The target is an HMA domain-containing protein from Prevotellaceae.

Target sequence: MALAIVSITTFAQKAKSADTLQITTTPQMHCSNCEKKIKGNIRFVKGVKKIDTSISNQTVTIVYEPKKSNYQDFVKAFENIGYSIEKVSNKK

Starting nanobody (VHH), numbered sequentially along the chain: QVQLQESGGGLVQTGGSLRLSCKASGRTSGIAAMAWSRQAPGKQREFVASIEWSDGATYYSGSVKGRFTVSRDNAKETVYLQMNDLKPEDSAVYYCAAPAPDPYSPSGYFKTYWGRGTQVTVSS

The predicted pose of the binder on its target:
Amino acid sequence: MALAIVSITTFAQKAKSADTLQITTTPQMHCSNCEKKIKGNIRFVKGVKKIDTSISNQTVTIVYEPKKSNYQDFVKAFENIGYSIEKVSNKK
Amino acid sequence: QVQLQESGGGLVQTGGSLRLSCKASGRTSGIAAMAWSRQAPGKQREFVASIEWSDGATYYSGSVKGRFTVSRDNAKETVYLQMNDLKPEDSAVYYCAAPAPDPYSPSGYFKTYWGRGTQVTVSS
Repeated sequence: MALAIVSITTFAQKAKSADTLQITTTPQMHCSNCEKKIKGNIRFVKGVKKIDTSISNQTVTIVYEPKKSNYQDFVKAFENIGYSIEKVSNKK
Repeated sequence: QVQLQESGGGLVQTGGSLRLSCKASGRTSGIAAMAWSRQAPGKQREFVASIEWSDGATYYSGSVKGRFTVSRDNAKETVYLQMNDLKPEDSAVYYCAAPAPDPYSPSGYFKTYWGRGTQVTVSS
């Protein structure tokens, strides 16, 4: 740890305890039961710390530990409950 | 902190039944749900079933729907998995899980606690 102080800032950023994933689903969420199904299942992906759904924005926002899970783990978990996902594009 | 202890695993013949139990202890008042997952050798851990604490809603993976039933005993902070019509592909270590508020994080953040697992082996 001590030998790479400049690298420590880079590694510290990569080793942050949490990242945020924002996605859309296909099919779209239609009601609170869709939100409950997503929350009730996706929160059990390893390392998930918070999950929020928004029907008005048609987004799911997931805070998770990148050391414990990755995007493909979420793709599989959503497929298991009948959803395809895409990351929300940052156009700006 | 929440501790989870699974029990009820064992060896059973194809077509048989088992009932798993998971008891939660420790700081259990904030548990929002309890769930079962399983992991077979060489495979990723997969979701099996869950039950919400607030309204008792249940969710099942497609591979177990119609054969497995998750239920709970509110008085004992215990969740059960009734597994019927067992198949060799159901053989796995079954883990219990419970999300609870994370005391070191803002409101809305949770930490999911996992048990040590119980082995289920279904012989052909």

All structures and outcomes described here come from computational prediction and assessment of the interface, not from measurement.

## Trial 1: Y109N

The starting design is the first baseline. Its Y109, in CDR3, lies against the target's strand residues K49, K50 and V63. With Y109N, the design is predicted to bind far worse, and no reliable pose emerges. A small polar amide probably cannot replace the ring that covers the valine and the aliphatic stems of the lysines.

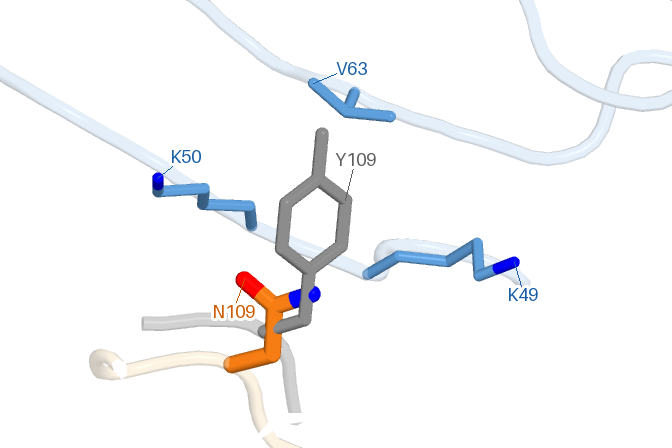
Y109N beside target K49, K50 and V63, with the old side chain in gray, the new one in orange and target residues in blue. In every panel, a dashed line is a polar contact in that particular model; only those that persist from model to model count as bonds in the text.

## Trial 2: Y59W+Y109S+F110Q

Y59, in CDR2, rests on the target's helical K37 and N41. Y109 covers the strands, while F110 contacts target R43, V48, K49 and K50 and forms a backbone-to-backbone hydrogen bond with K49. The variant ranks far lower and cannot be placed with confidence. Losing both CDR3 rings is a plausible cause, although the substitutions are not separated.

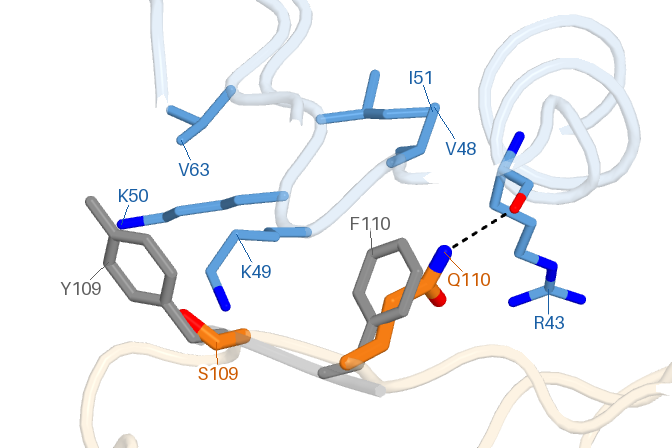
F110Q and Y109S with target R43, V48, K49, K50, I51 and V63.

## Trial 3: S50N+P99V+G108Q

The binder's S50 (CDR2) touches target F44, P99 (CDR3) sits against R43 and F44, and G108 (CDR3) only grazes K49 and K50. The modelled interface is essentially unchanged in quality, so the baseline stands. N50 hydrogen-bonds to the backbone of target G40, V99 keeps the proline's partners, Q108 remains peripheral, and Y59 reaches target I81. Valine appears to be an adequate nonpolar replacement, but the new contacts bring no net gain.

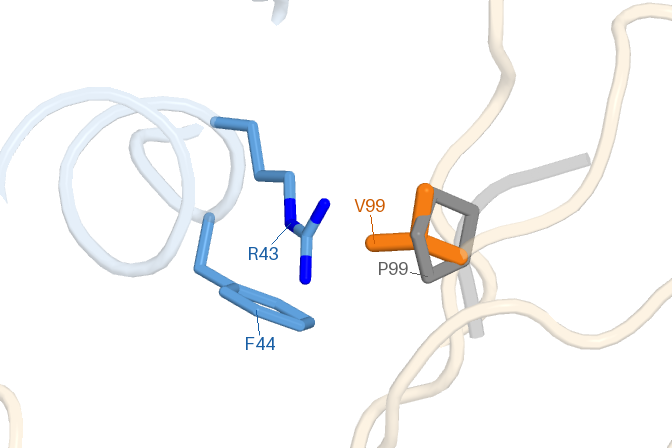
P99V with target R43 and F44.

## Trial 4: P99N+G108W

Here the proline against target R43 and F44 becomes polar, and the glycine skirting K49 and K50 becomes bulky. Predicted binding is much worse, with no dependable pose. Asparagine may be a poor partner for the F44 ring, or tryptophan may crowd the loop; either could account for the result.

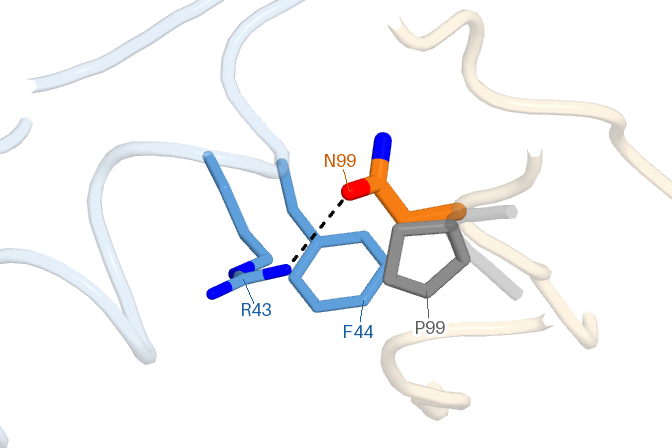
P99N with target R43 and F44.

## Trial 5: Y59W+D102E+T112S

Y59 lies on target K37 and N41. In CDR3, D102 has no consistent partner and T112 brushes R43 and F44. This design ranks about level with the baseline and is not adopted. W59 keeps the tyrosine's contacts, E102 forms a salt bridge with target K49, and S112 hydrogen-bonds to the R43 backbone. Tryptophan seems tolerated at 59, which points toward the CDR3 substitutions as the difficulty in trial 2.

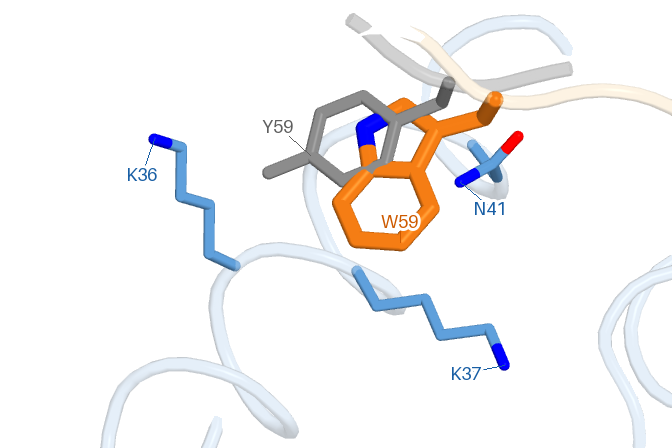
Y59W with target K36, K37 and N41.

## Trial 6: A33W+G108W

Tryptophan replaces both A33, a CDR1 residue at the fringe of target R43 and F44, and G108, at the fringe of K49 and K50. The modelled interface deteriorates sharply, and the pose becomes uncertain. Light contact need not mean spare room. G108W is shared with trial 4, making it a suspect, though it is never tested alone.

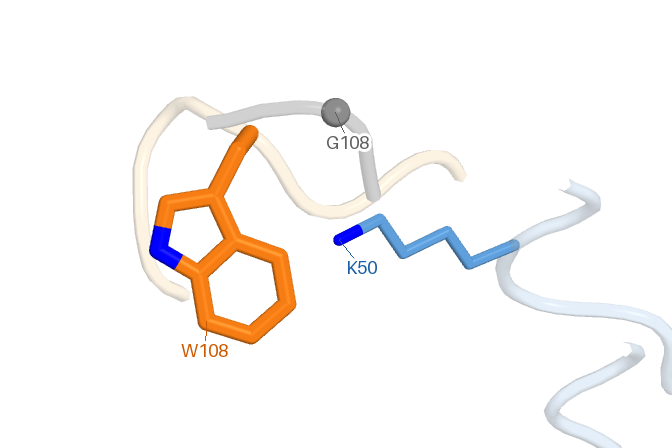
G108W near target K50, with the designs superimposed.

## Trial 7: A33Y+A35M+A97L

These alanines surround target F44: A35 (CDR1) and A97 (CDR3) touch it directly, and A33 lies just at its edge. Enlarging them together ranks far lower and yields no trustworthy pose. Their small size probably leaves a hollow for the target's ring, which larger side chains would fill.

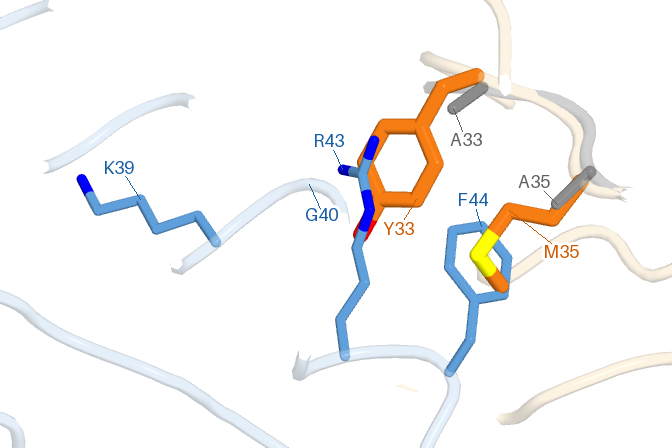
A33Y and A35M near target K39, G40, R43 and F44, with the designs superimposed.

## Trial 8: F110L

F110 lies among target R43, V48, K49 and K50, where a helix leads through a loop into a strand. Leucine alone at this position is predicted to bind far worse, leaving the placement unresolved. Hydrophobicity is evidently insufficient. The flat ring may be needed to fill the site and steady the backbone pairing with K49.

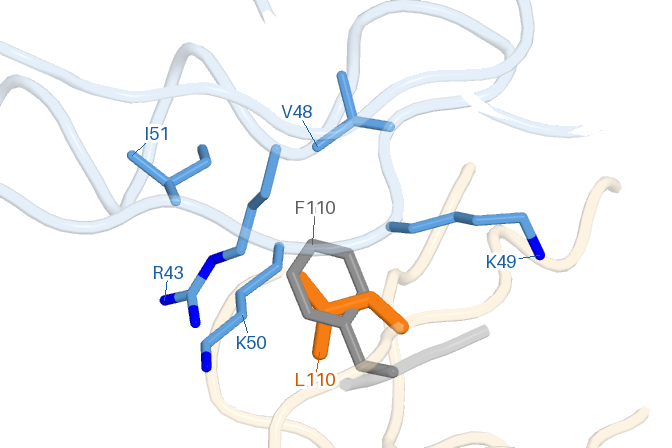
F110L with target R43, V48, K49, K50 and I51.

## Trial 9: P99L

Leucine replaces the proline that meets target R43 and F44. The modelled interface improves, and P99L enters the baseline. L99 keeps the same partners, while the binder's S50 gains a hydrogen bond to the G40 backbone and its framework Q44 meets target D73. Leucine reaches farther than proline or valine and probably fits more snugly against the ring and the arginine's stem.

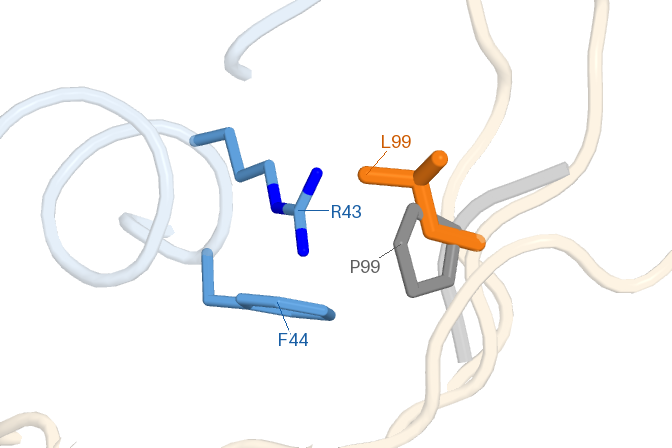
P99L with target R43 and F44.

## Trial 10: S50V+Y109V+F110S

The binder's S50 now engages both G40 and F44 of the target, while Y109 and F110 cover the region around K49. The combination ranks far below the baseline and has no well-defined pose. Valine cannot make the serine's side-chain hydrogen bond, but removing both rings may be explanation enough, given trials 1 and 8.

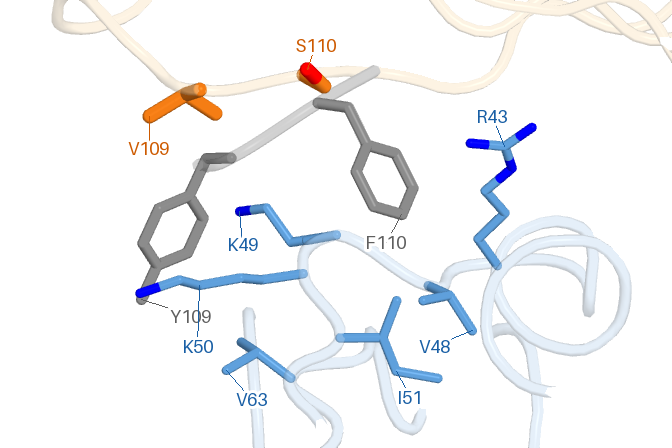
F110S and Y109V near target R43, V48, K49, K50, I51 and V63, with the designs superimposed.

## Trial 11: E52Y+G108D+F110L

E52, in CDR2, forms a salt bridge with target R43. G108 skims K49 and K50, and F110 sits between R43 and the strand. Predicted binding worsens greatly, and no convincing complex forms. Tyrosine forfeits the charge pair, but F110L is damaging by itself, so little can be concluded about the other substitutions.

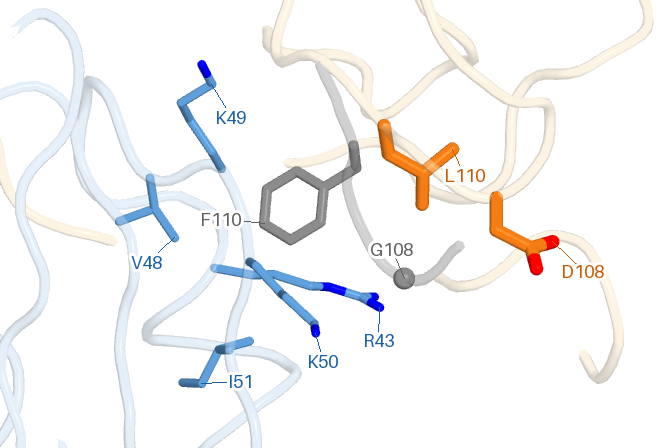
F110L and G108D near target R43, V48, K49, K50 and I51, with the designs superimposed.

## Trial 12: Y59F+F110L+T112A

In this baseline, Y59 lies along target K36, K37 and G40, T112 contacts F44, and F110 retains its place by R43 and K49. The design ranks much lower, without a credible pose. F110L is again the likely cause, masking any effect of removing the hydroxyl at 59 or shortening residue 112.

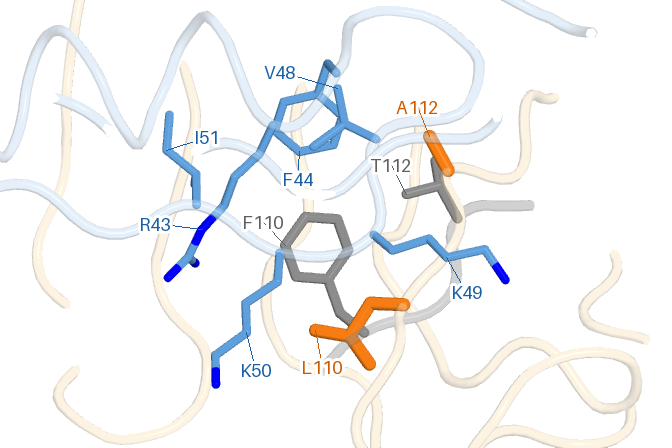
F110L and T112A with target R43, F44, V48, K49, K50 and I51.

## Trial 13: S105M+K111D

Neither S105 nor K111, both in CDR3, makes lasting contact with the target. The variant is predicted to bind better, and both substitutions are carried forward. M105 settles against the target's helical F11 and K14, and D111 forms a salt bridge with K49. The binder's D102 also pairs with K14, although its Q44 loses contact with D73. Added nonpolar contact and a charge reversal beside a lysine-rich surface could both contribute.

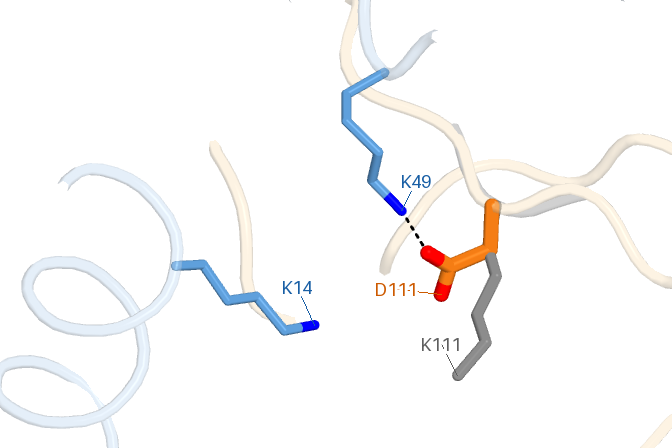
K111D near target K14 and K49, with the designs superimposed.

## Trial 14: L99Y+D102S+S107D

L99 contacts target R43 and F44, D102 pairs with K14, and S107, also in CDR3, lightly touches K50. The modelled interface deteriorates greatly. Y99 still meets R43 and F44, but S102 loses the salt bridge and D107 remains marginal. The binder's S50 loses its hydrogen bond to G40, and Y59 slips away from K36 and G40. The larger ring may push the binder off this helix, compounding the lost charge pair.

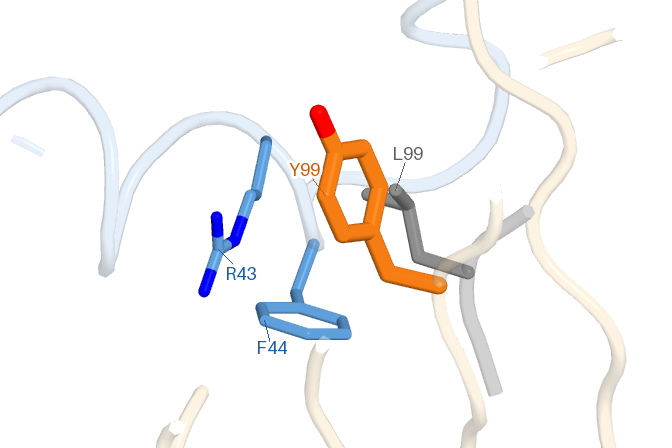
L99Y with target R43 and F44.

## Trial 15: Y59K+P106V+Y109R

Y59 rests on target K36, K37 and G40, P106 (CDR3) on F11, and Y109 on K49, K50 and V63. This variant ranks far lower, and its position on the target is indeterminate. Both tyrosines give way to positive charges facing lysines, so repulsion and lost ring contacts are likely. Removing the proline may also loosen the loop.

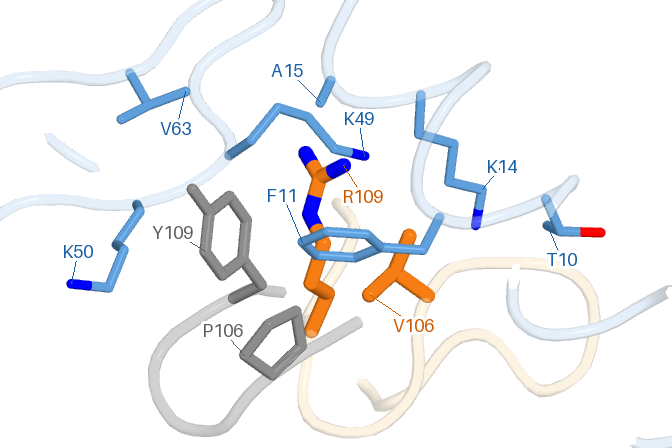
Y109R and P106V near target T10, F11, K14, A15, K49, K50 and V63, with the designs superimposed.

## Trial 16: A32Q+Y109W+T112V

A32, in CDR1, has no regular target partner, Y109 covers K49, K50 and V63, and T112 touches F44. The design ranks higher and becomes the baseline. W109 and V112 keep their predecessors' partners, Q32 stays out of steady contact, and F110 now also reaches target I51. A broader ring on the strands and a fully nonpolar neighbor for F44 plausibly help, but their individual contributions are unknown.

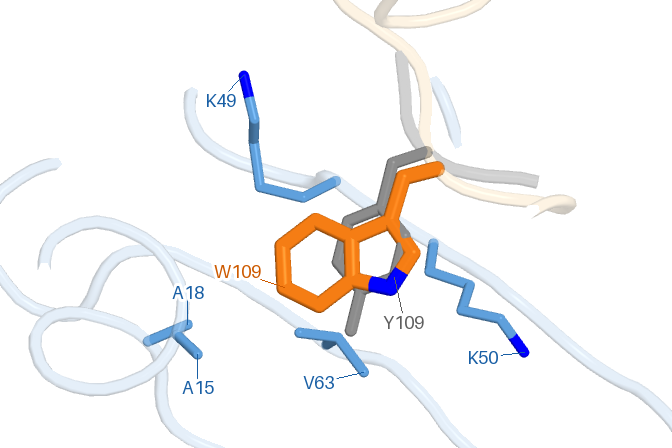
Y109W with target A15, A18, K49, K50 and V63.

## What the target wants from a binder

The best design carries A32Q+P99L+S105M+Y109W+K111D+T112V. It is predicted to bind far better than the starting nanobody, with a confidently modelled interface.

Final sequence: QVQLQESGGGLVQTGGSLRLSCKASGRTSGIQAMAWSRQAPGKQREFVASIEWSDGATYYSGSVKGRFTVSRDNAKETVYLQMNDLKPEDSAVYYCAALAPDPYMPSGWFDVYWGRGTQVTVSS

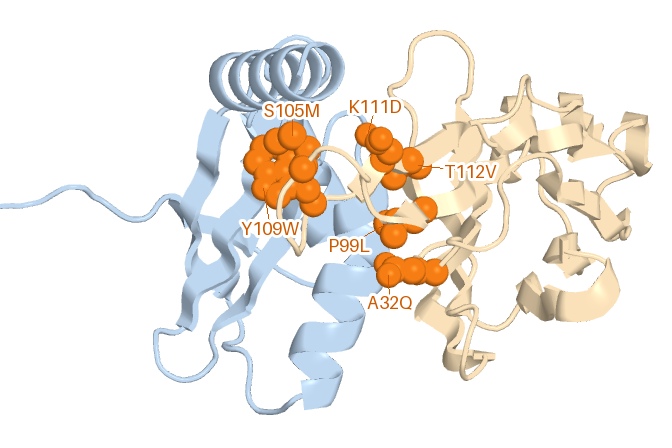
The whole final complex, with the target in pale blue, the binder in pale orange and side chains that differ from the start as orange spheres.

The predictions favor a close, largely nonpolar enclosure for target F44, formed by the binder's small A35, S50 and A97 together with F47, L99 and V112. Leucine at 99 is the only improvement isolated by a single substitution. On the target's strands, they favor a large aromatic at binder position 109 and phenylalanine at 110, whose backbone pairs with K49. An aromatic at 59 suits the helix around target K37, while M105 and P106 extend the interface to F11.

Around these contacts, the preferred design sets acidic residues against the target's positive charges: E52 with R43, D102 with K14 and D111 with K49. An added salt bridge or hydrogen bond does not, however, guarantee a higher rank.

The predictions argue most directly against losing the ring at 109 or 110, even to leucine in the latter case. With less certainty, since these substitutions appear only in combination, they also disfavor enlarging the alanines around target F44, asparagine or tyrosine at 99, tryptophan at 108, and positive charges facing the target's lysines.